Designing a minibinder against desulfoferrodoxin

Target, bacterial desulfoferrodoxin: MTLFDQLNTAENSNEAVTNEKHLPLITVEKLSPEKIKVKVDVGGGKHPNADDHWIQWVELQINGLFIARSEFSAVISDPTAEFIINANRACKIGALARCNKHGLWKSEIDFA

Starting binder, 71 residues: GEAELERRFREFAREARRELRRFPPKSLAELKSIARSIALVDLLRAGPDPELERRFDEFARRFIEEEMRRR

Predicted complex (target, then binder):
């Protein structure tokens, strides 16, 4: 079985430099009792951003369900996005990021 | 059945082809990567298990073969 082997996560990709460039970093700011701002940042400025090599998009998920997707133009856009969403009290916040050369990357955090 | 499986493949293929139009691949490796990424996204959204994984892996393989013939 090979499809899940192609999903890159912190658990199955142990090259620190590659992980640092690709794993989406999820940070959360509470705006009100029922709204949060979720920032997804890929690479902290360290990923290439060229016409032939860039982070093409990120997707935000809550409990595995699609919430929003942000697409990035090569060169012009940094691979960072902020989403303001209505929050459940406890949930799993997931982020997908796709690199055109290195495929799909996923991070997930618990939100209380 | 066969009709339901074909319907699901067409839904996947439509999504994968849209991605290829938005991000045209410059190589066979990029084509495969995109198809597999879309299959993974669909699998994650469906609630992954071994049978669904096998099904989406087959969808990606079939799509790649069909796209190779069209190019």
């Amino acid at each position: 079985m090979t499809l899940f082997d192609q999903l890159n996560t912190a658990e199955n990709s142990n090259e620190a430099v590659t992980n640092e460039k690709h794993l989406p970093l999820i940070t959360v700011e509470k705006l009100s009792p029922e709204k949060i701002k979720v920032k997804v940042d890929v690479g902290g400025g360290k990923h290439p951003n060229a016409d032939d090599h860039w982070i093409q998009w990120v997707e935000l998920q809550i409990n595995g369900l699609f919430i929003a997707r942000s697409e990035f133009s090569a060169v012009i856009s940094d691979p960072t996005a902020e989403f303001i969403i209505n929050a459940n009290r406890a949930c799993k916040i997931g982020a997908l990021a796709r690199c055109n050369k290195h495929g799909l990357w996923k991070s997930e955090i618990d939100f209380a | 059945g066969e009709a339901e499986l074909e319907r699901r493949f067409r839904e996947f293929a439509r999504e994968a082809r849209r991605e290829l139009r938005r991000f045209p691949p410059k190589s066979l490796a990029e084509l495969k990567s995109i198809a597999r990424s879309i299959a993974l996204v669909d699998l994650l959204r469906a609630g992954p298990d071994p049978e669904l994984e096998r099904r989406f892996d087959e969808f990606a393989r079939r799509f790649i073969e069909e796209e190779m013939r069209r190019r």

The site spans the target's N-terminal region, from Met1 to Leu7, and a strand surface that includes Trp57, Glu59, Arg69, Glu71, Leu96, Arg98 and Leu104. The binder lays its second helix across this surface, with further contacts from helix 1, the following loop and helix 3. Every structure and binding outcome here comes from computation, not from experiment.

All mutations are in the binder, and target residues are labelled as such. Each trial is compared with the parent sequence, the best design up to that point.

Trial 1. What do L40R and R45Y in helix 2 do alongside F56L in helix 3? Result: The variant is predicted to bind far worse, with no reliable pose. In the parent, Leu40 nestles among target Leu3, Phe4, Gln6, Leu7 and Leu104, a largely nonpolar patch that probably suits arginine poorly. Tyrosine cannot reproduce Arg45's salt bridge to target Glu59. Phe56 only grazes target Leu3.

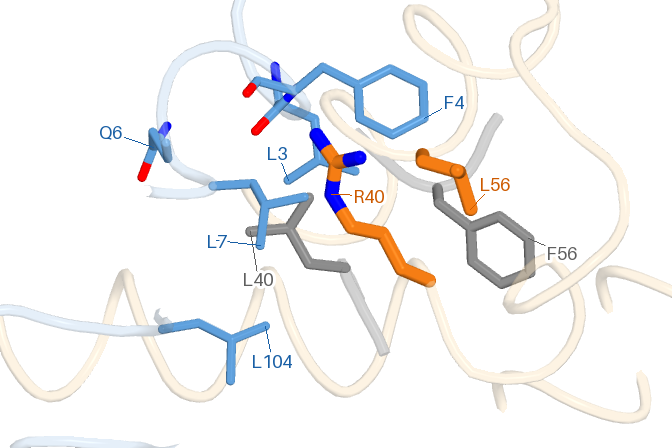
L40R and F56L overlaid on the parent's pose near target Leu3, Phe4 and Leu104, with old side chains gray, new ones orange and target residues blue. Here and below, any dashes link polar atoms that lie close in one sampled model; the text counts only contacts that most of the models share.

Trial 2. How does helix 2 respond to E30G and S33A? Result: A large drop in affinity is expected. The complex cannot be modelled with confidence. Alanine lacks the hydroxyl that Ser33 offers target Arg98. Glu30 is peripheral, but glycine there may loosen the helix.

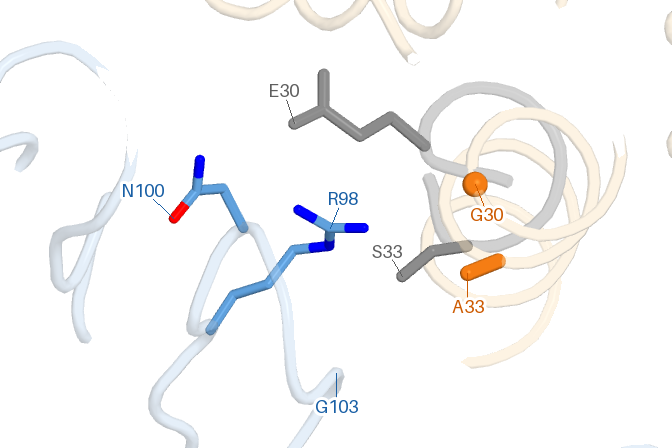
S33A and E30G beside target Arg98, Asn100 and Gly103.

Trial 3. What follows from F23L in the loop, L44I in helix 2 and E53K in helix 3? Result: This design is predicted to bind much worse. Lys53 loses Glu53's hydrogen bonds to the backbone of target Leu3 and Phe4, plausibly because lysine cannot accept them. Leu23 keeps target Trp54 and Gln56 but no longer reaches target Trp57. Ile44 retains leucine's partners, target Leu7 and Leu96.

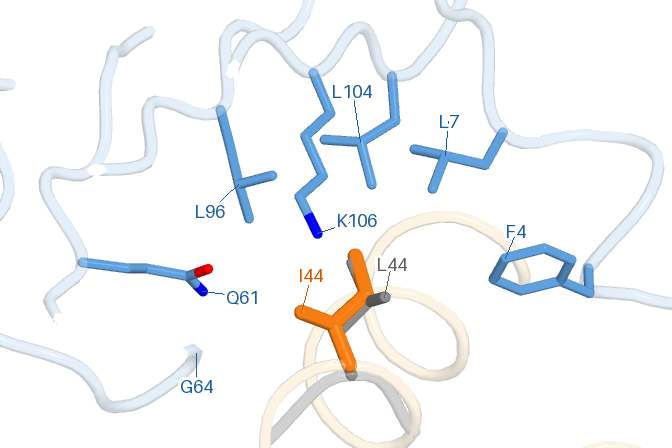
L44I among target Phe4, Leu7, Leu96 and Leu104.

Trial 4. What is the effect of S37D and D42A in helix 2 with P50E in helix 3? Result: The combination is expected to enhance affinity, and it becomes the parent sequence. Ser37's hydrogen bond to target Arg98 gives way to a salt bridge from Asp37, while Arg36 gains a hydrogen bond to target Gln6. Neither Ala42 nor Glu50 holds a lasting contact. The new charge pair is a plausible cause, though it is not tested alone.

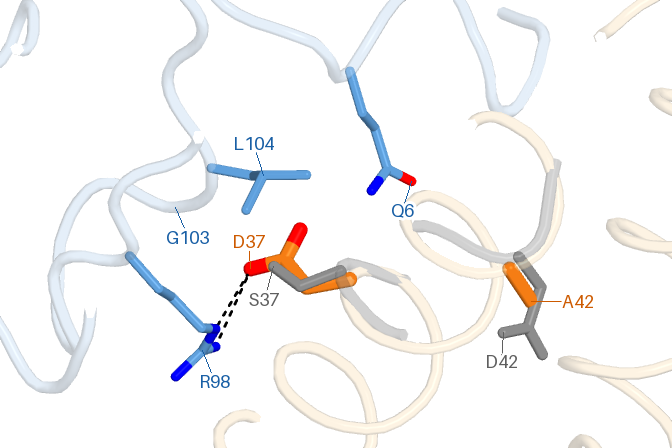
S37D and D42A with target Gln6, Arg98 and Leu104.

Trial 5. How do E19A and R22D in helix 1 fare with L44I? Result: The variant is predicted to bind worse. Ala19 gives up a hydrogen bond to target Trp57 and a salt bridge to target Arg69. Arg22's pairing with target Glu71 turns into two neighbouring negative charges, which likely repel. Ile44 misses target Phe4, which Leu44 now touches in the parent.

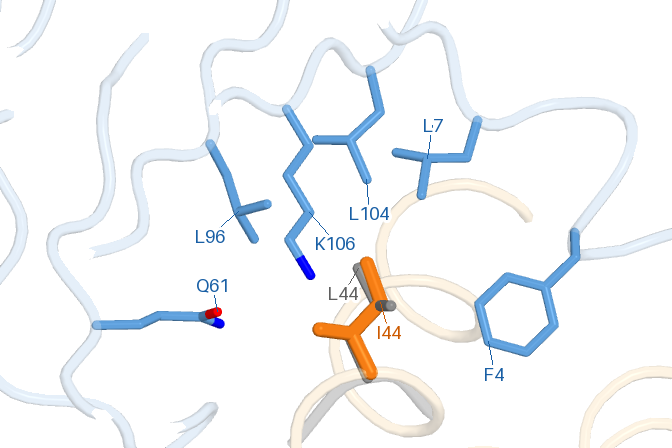
L44I near target Phe4, Leu7 and Leu96.

Trial 6. What happens with S33E and E53R? Result: These mutations are expected to reduce affinity sharply. Glu33 only brushes target Arg98, losing serine's hydrogen bond despite its complementary charge. Arg53 still rests against target Phe4 but drops the hydrogen bonds to target Thr2, Leu3 and Phe4. A positive group probably fits poorly at the start of this target helix.

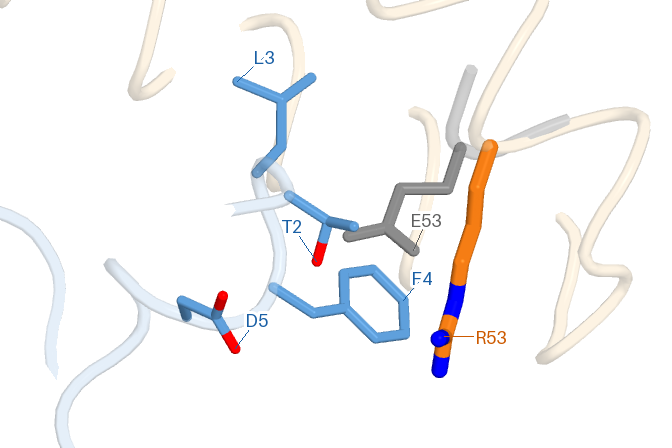
E53R beside target Thr2, Leu3 and Phe4.

Trial 7. What do R22Y, F23M and S33W do together? Result: The design is predicted to bind far worse. Tyr22 loses the salt bridge to target Glu71, and Met23 leaves target Trp54 and Trp57 for target Asn100. Trp33 trades its hold on target Arg98 for target Gln6 and target residues 101 to 103. Such different partners suggest that the binder has shifted, perhaps to accommodate the bulky ring.

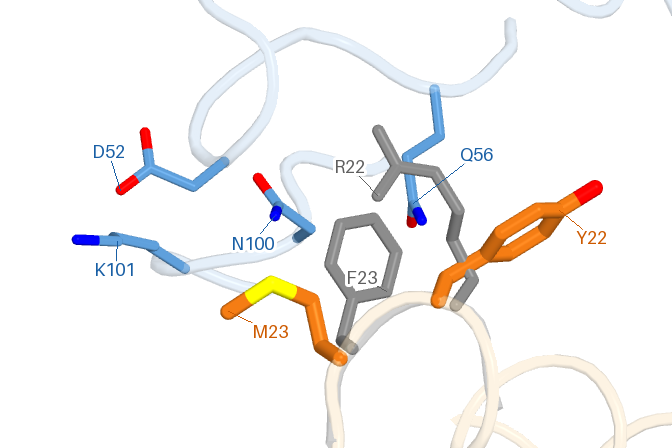
F23M and R22Y near target Gln56 and Asn100, with the parent overlaid on the new pose.

Trial 8. How does E30R combine with F56L? Result: Expect a marked reduction in affinity. Glu30 has no persistent partner, whereas Arg30 sits against target Lys101, bringing two positive charges together. Leu56, like phenylalanine, hardly meets target Leu3. Charge repulsion may contribute, as may altered packing within the binder.

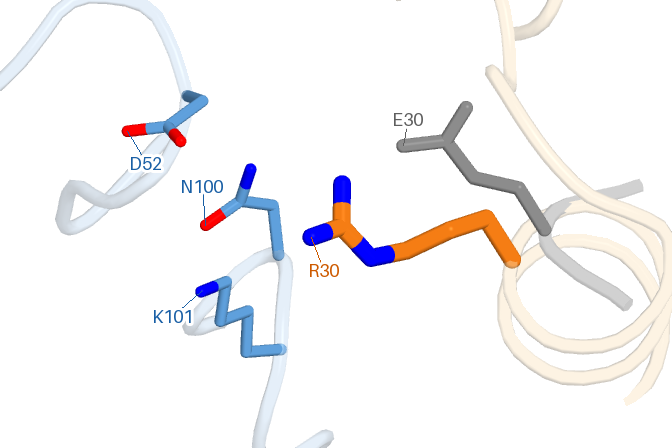
E30R near target Asn100 and Lys101.

Trial 9. What comes of pairing E19D with D37S? Result: The pair is predicted to bind worse. Asp19 keeps its bonds to target Trp57 and Arg69 but lies near the negative target Glu71. Restoring Ser37 exchanges the salt bridge with target Arg98 for a hydrogen bond, and Arg36's bond to target Gln6 disappears. This mirrors trial 4 and supports, without isolating, a benefit from Asp37.

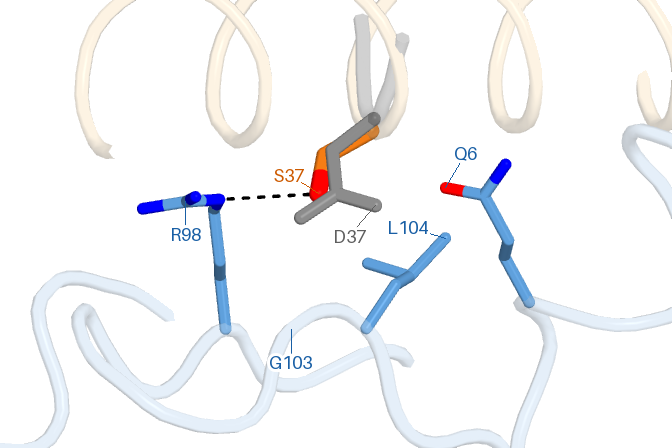
D37S with target Gln6, Arg98 and Leu104.

Trial 10. What about E19L, D37T and E53G? Result: A steep loss of affinity is expected, and no dependable pose emerges. Three carboxylates vanish together: those that meet target Arg69, target Arg98 and the target's N-terminal backbone in the parent. The neutral replacements probably cannot stand in for them, although their separate costs are unknown.

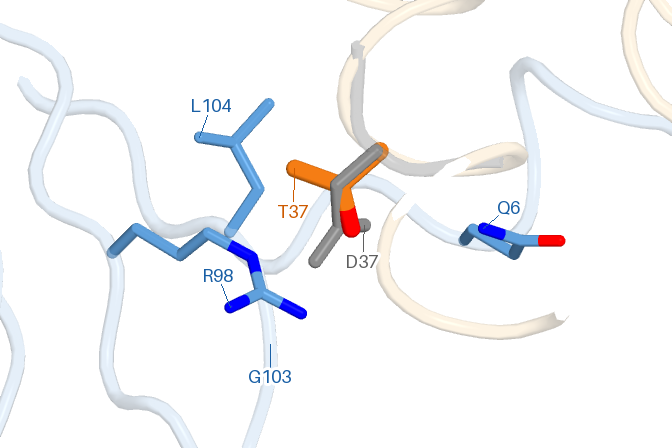
D37T overlaid on the parent's pose beside target Arg98 and Leu104.

Trial 11. How does the binder take F23L, L43V and D57V? Result: It is predicted to bind much worse. Its placement is uncertain, so only the parent's contacts offer clues. Phe23 lies against target Trp54, Gln56, Trp57 and Glu71, and Leu43 in helix 2 against target Phe4; smaller side chains may cover these surfaces less well. Asp57, in helix 3, scarcely reaches the target.

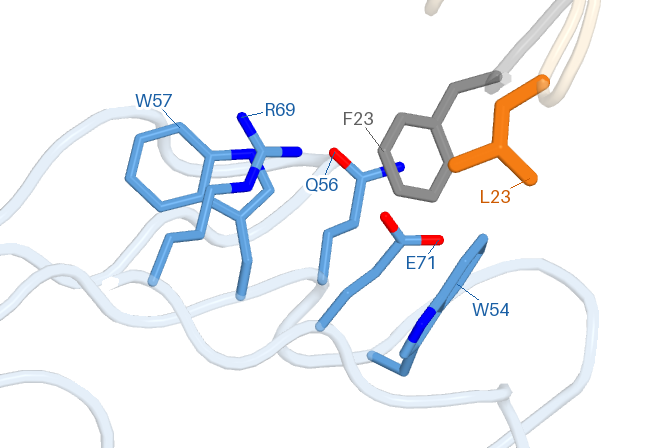
F23L overlaid on the parent's pose near target Trp54, Gln56 and Trp57.

Trial 12. What do I34F and R36K change in helix 2? Result: Together they are expected to reduce affinity. Lys36 stays against target Gln6 but loses arginine's hydrogen bond to it and the contact with target Leu3, perhaps through shorter reach. Phe34, like isoleucine, only skims target Arg98. Farther away, Glu19 loses its hydrogen bond to target Trp57.

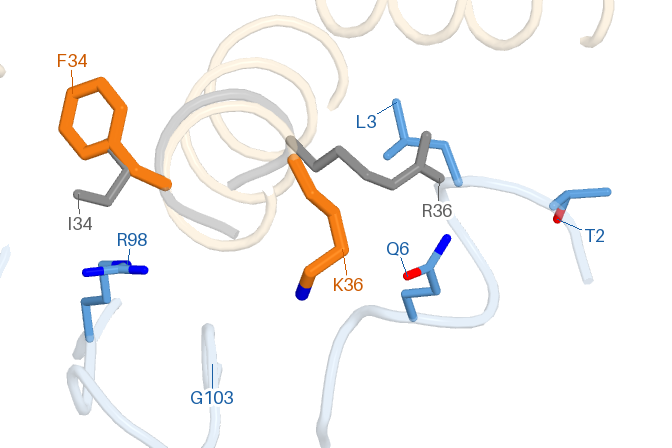
R36K and I34F with target Leu3, Gln6 and Arg98.

Trial 13. What is the outcome of E30Y with I34H? Result: This variant is predicted to bind far worse. His34 actually gains a hydrogen bond and packing with target Arg98, while Tyr30 grazes target Asn100. Elsewhere, Glu53 loses its backbone bond to target Phe4, and Arg45 approaches the likewise positive target Arg69. The local contacts do not explain so large a decline.

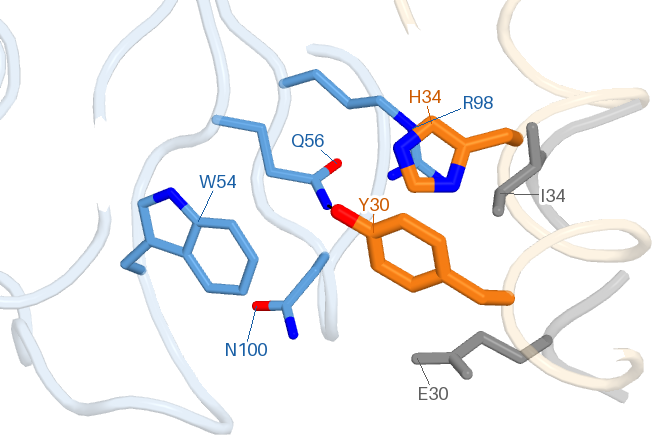
I34H and E30Y near target Arg98 and Asn100.

Trial 14. How do R18Y, R45P and E53Y act in combination? Result: They are expected to reduce affinity greatly. Tyr18 removes a positive charge from helix 1 near target Arg69 but finds no partner. Pro45 abandons target Glu59 and Phe66 and may distort helix 2. Tyr53 leans on target Leu3 and Phe4 without glutamate's hydrogen bonds, suggesting that packing is a poor substitute here.

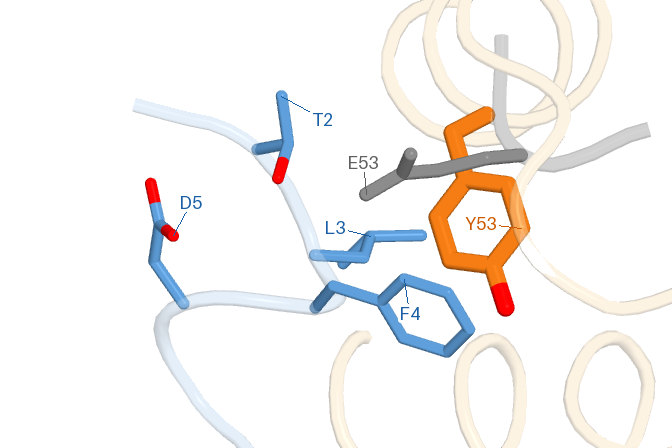
E53Y beside target Thr2, Leu3 and Phe4.

Trial 15. What happens when D37Q, L44F and E53F are combined? Result: The design is predicted to bind far worse, with no trustworthy model of the complex. Glutamine lacks the charge that pairs Asp37 with target Arg98, and Phe53 cannot accept the target's backbone hydrogen bonds. Phe44 may also crowd the space between target Phe4, Leu7 and Leu96.

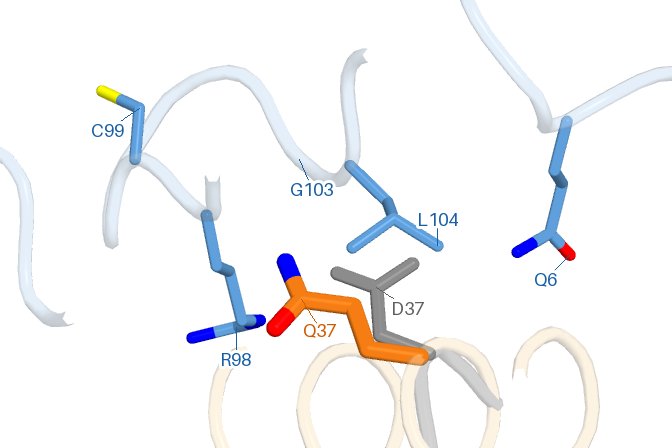
D37Q overlaid on the parent's pose near target Arg98 and Leu104.

Trial 16. What do S33E and V41N bring to helix 2? Result: A large reduction in affinity is expected, and the pose is unresolved. Ser33, which bonds to target Arg98, again gives way to a longer side chain. Val41 rests on target Leu96 and Leu104, where a polar asparagine would probably shed water without finding a partner.

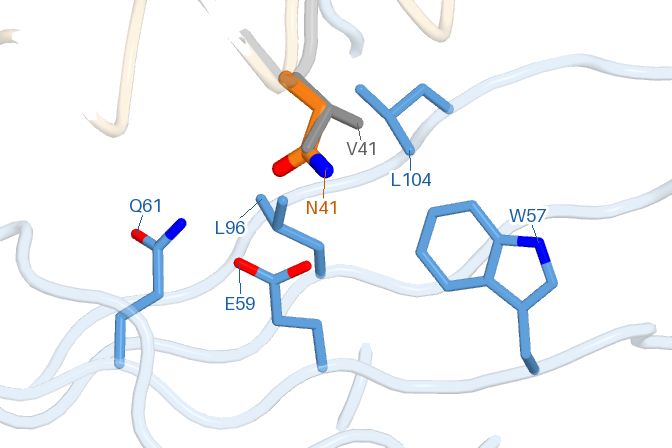
V41N overlaid on the parent's pose near target Trp57, Leu96 and Leu104.

Trial 17. How do F23H, I34E and L40I compare with the parent? Result: The variant is predicted to bind about equally well, so the parent stays. Ile40 preserves all of leucine's contacts, consistent with a need for nonpolar bulk. His23 loses target Trp54 and Trp57 but keeps target Gln56 and forms a hydrogen bond to target Glu71, which may compensate. Glu34 remains marginal to target Arg98.

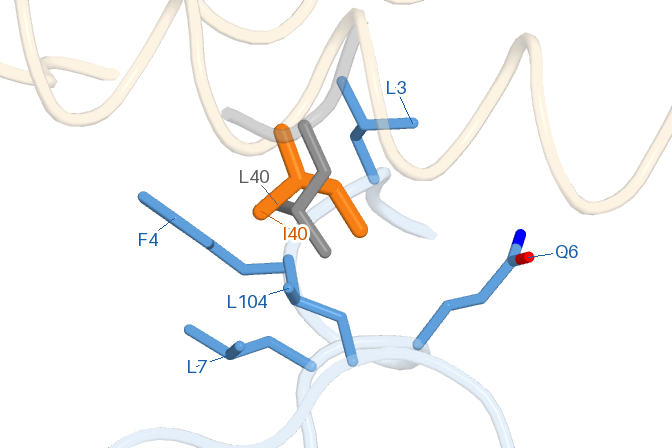
L40I among target Leu3, Phe4, Leu7 and Leu104.

Trial 18. What do E53D and A60L do in helix 3? Result: The pair is expected to enhance affinity and becomes the new parent sequence. Asp53 keeps glutamate's hydrogen bonds and adds one to the backbone of target Thr2, while its packing moves from target Phe4 toward target Met1 and Leu3. The shorter acid may cap the target's helix more snugly. Leu60 touches target Leu3 only lightly, but Leu43 now packs there too, so either mutation could contribute.

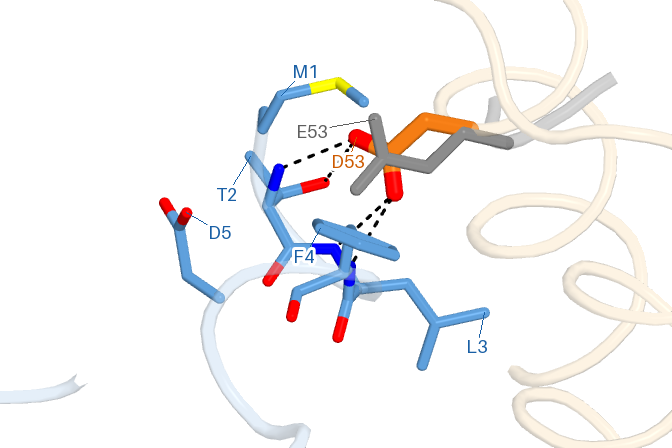
E53D beside target Met1, Thr2, Leu3 and Phe4.

Trial 19. What follows from F23D, I34L and D37V? Result: This design is predicted to bind much worse, and its position on the target is uncertain. Asp23 replaces a ring with a negative charge where the parent meets target Trp54, Trp57 and Glu71. Val37 cannot form the salt bridge to target Arg98. Position 34 has little contact to lose.

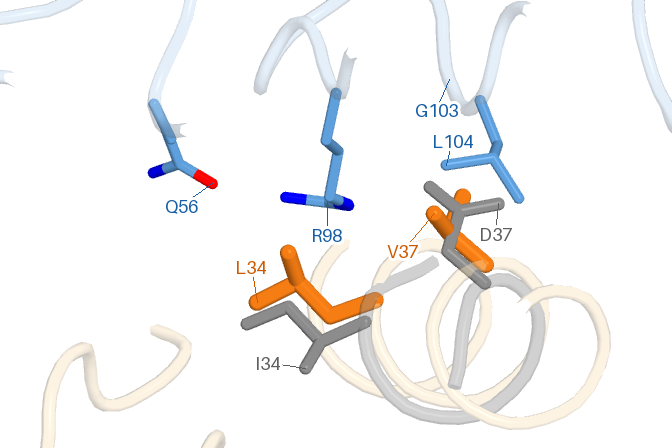
D37V and I34L overlaid on the parent's pose near target Arg98 and Leu104.

The best design comes from trial 18 and carries S37D, D42A, P50E, E53D and A60L. It is predicted to bind far better than the starting binder, with a confidently modelled interface.

Final sequence: GEAELERRFREFAREARRELRRFPPKSLAELKSIARDIALVALLRAGPDEELDRRFDEFLRRFIEEEMRRR

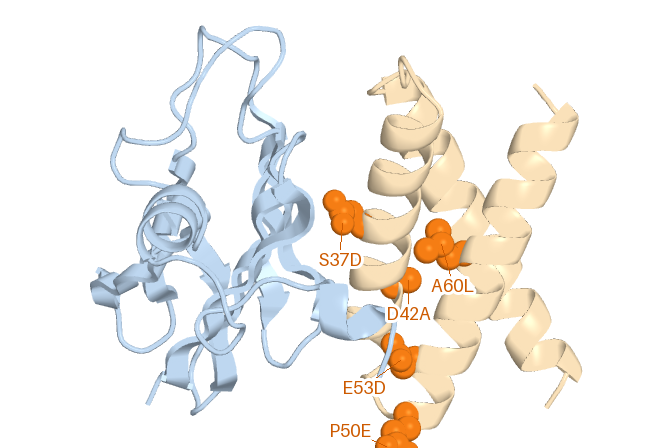
The final complex, with the target pale blue, the binder pale orange and side chains that differ from the start as orange spheres.

What does this target want from a binder? Every trial changes several residues, so preferences at single positions are inferences. The predictions favor a nonpolar centre on helix 2, with Leu40, Val41, Leu43 and Leu44 covering target Leu3, Phe4, Leu7, Leu96 and Leu104. Isoleucine appears tolerable at position 40.

Around that centre, they favor two aspartates: Asp37 paired with target Arg98, and Asp53 accepting hydrogen bonds from the target's N-terminal backbone. They also favor keeping Glu19, Arg22 and Arg45 opposite target Arg69, Glu71 and Glu59, respectively, with a small Ser33 at target Arg98 and Arg36 at target Gln6. Position 23 suits a ring, either phenylalanine or possibly histidine.

The predictions argue against polar or charged groups in the nonpolar centre, removing the acid at 37 or 53, and placing like charges across the interface. Glu30 also seems worth keeping despite its sparse contacts, since every variant that replaces it is predicted to bind far worse.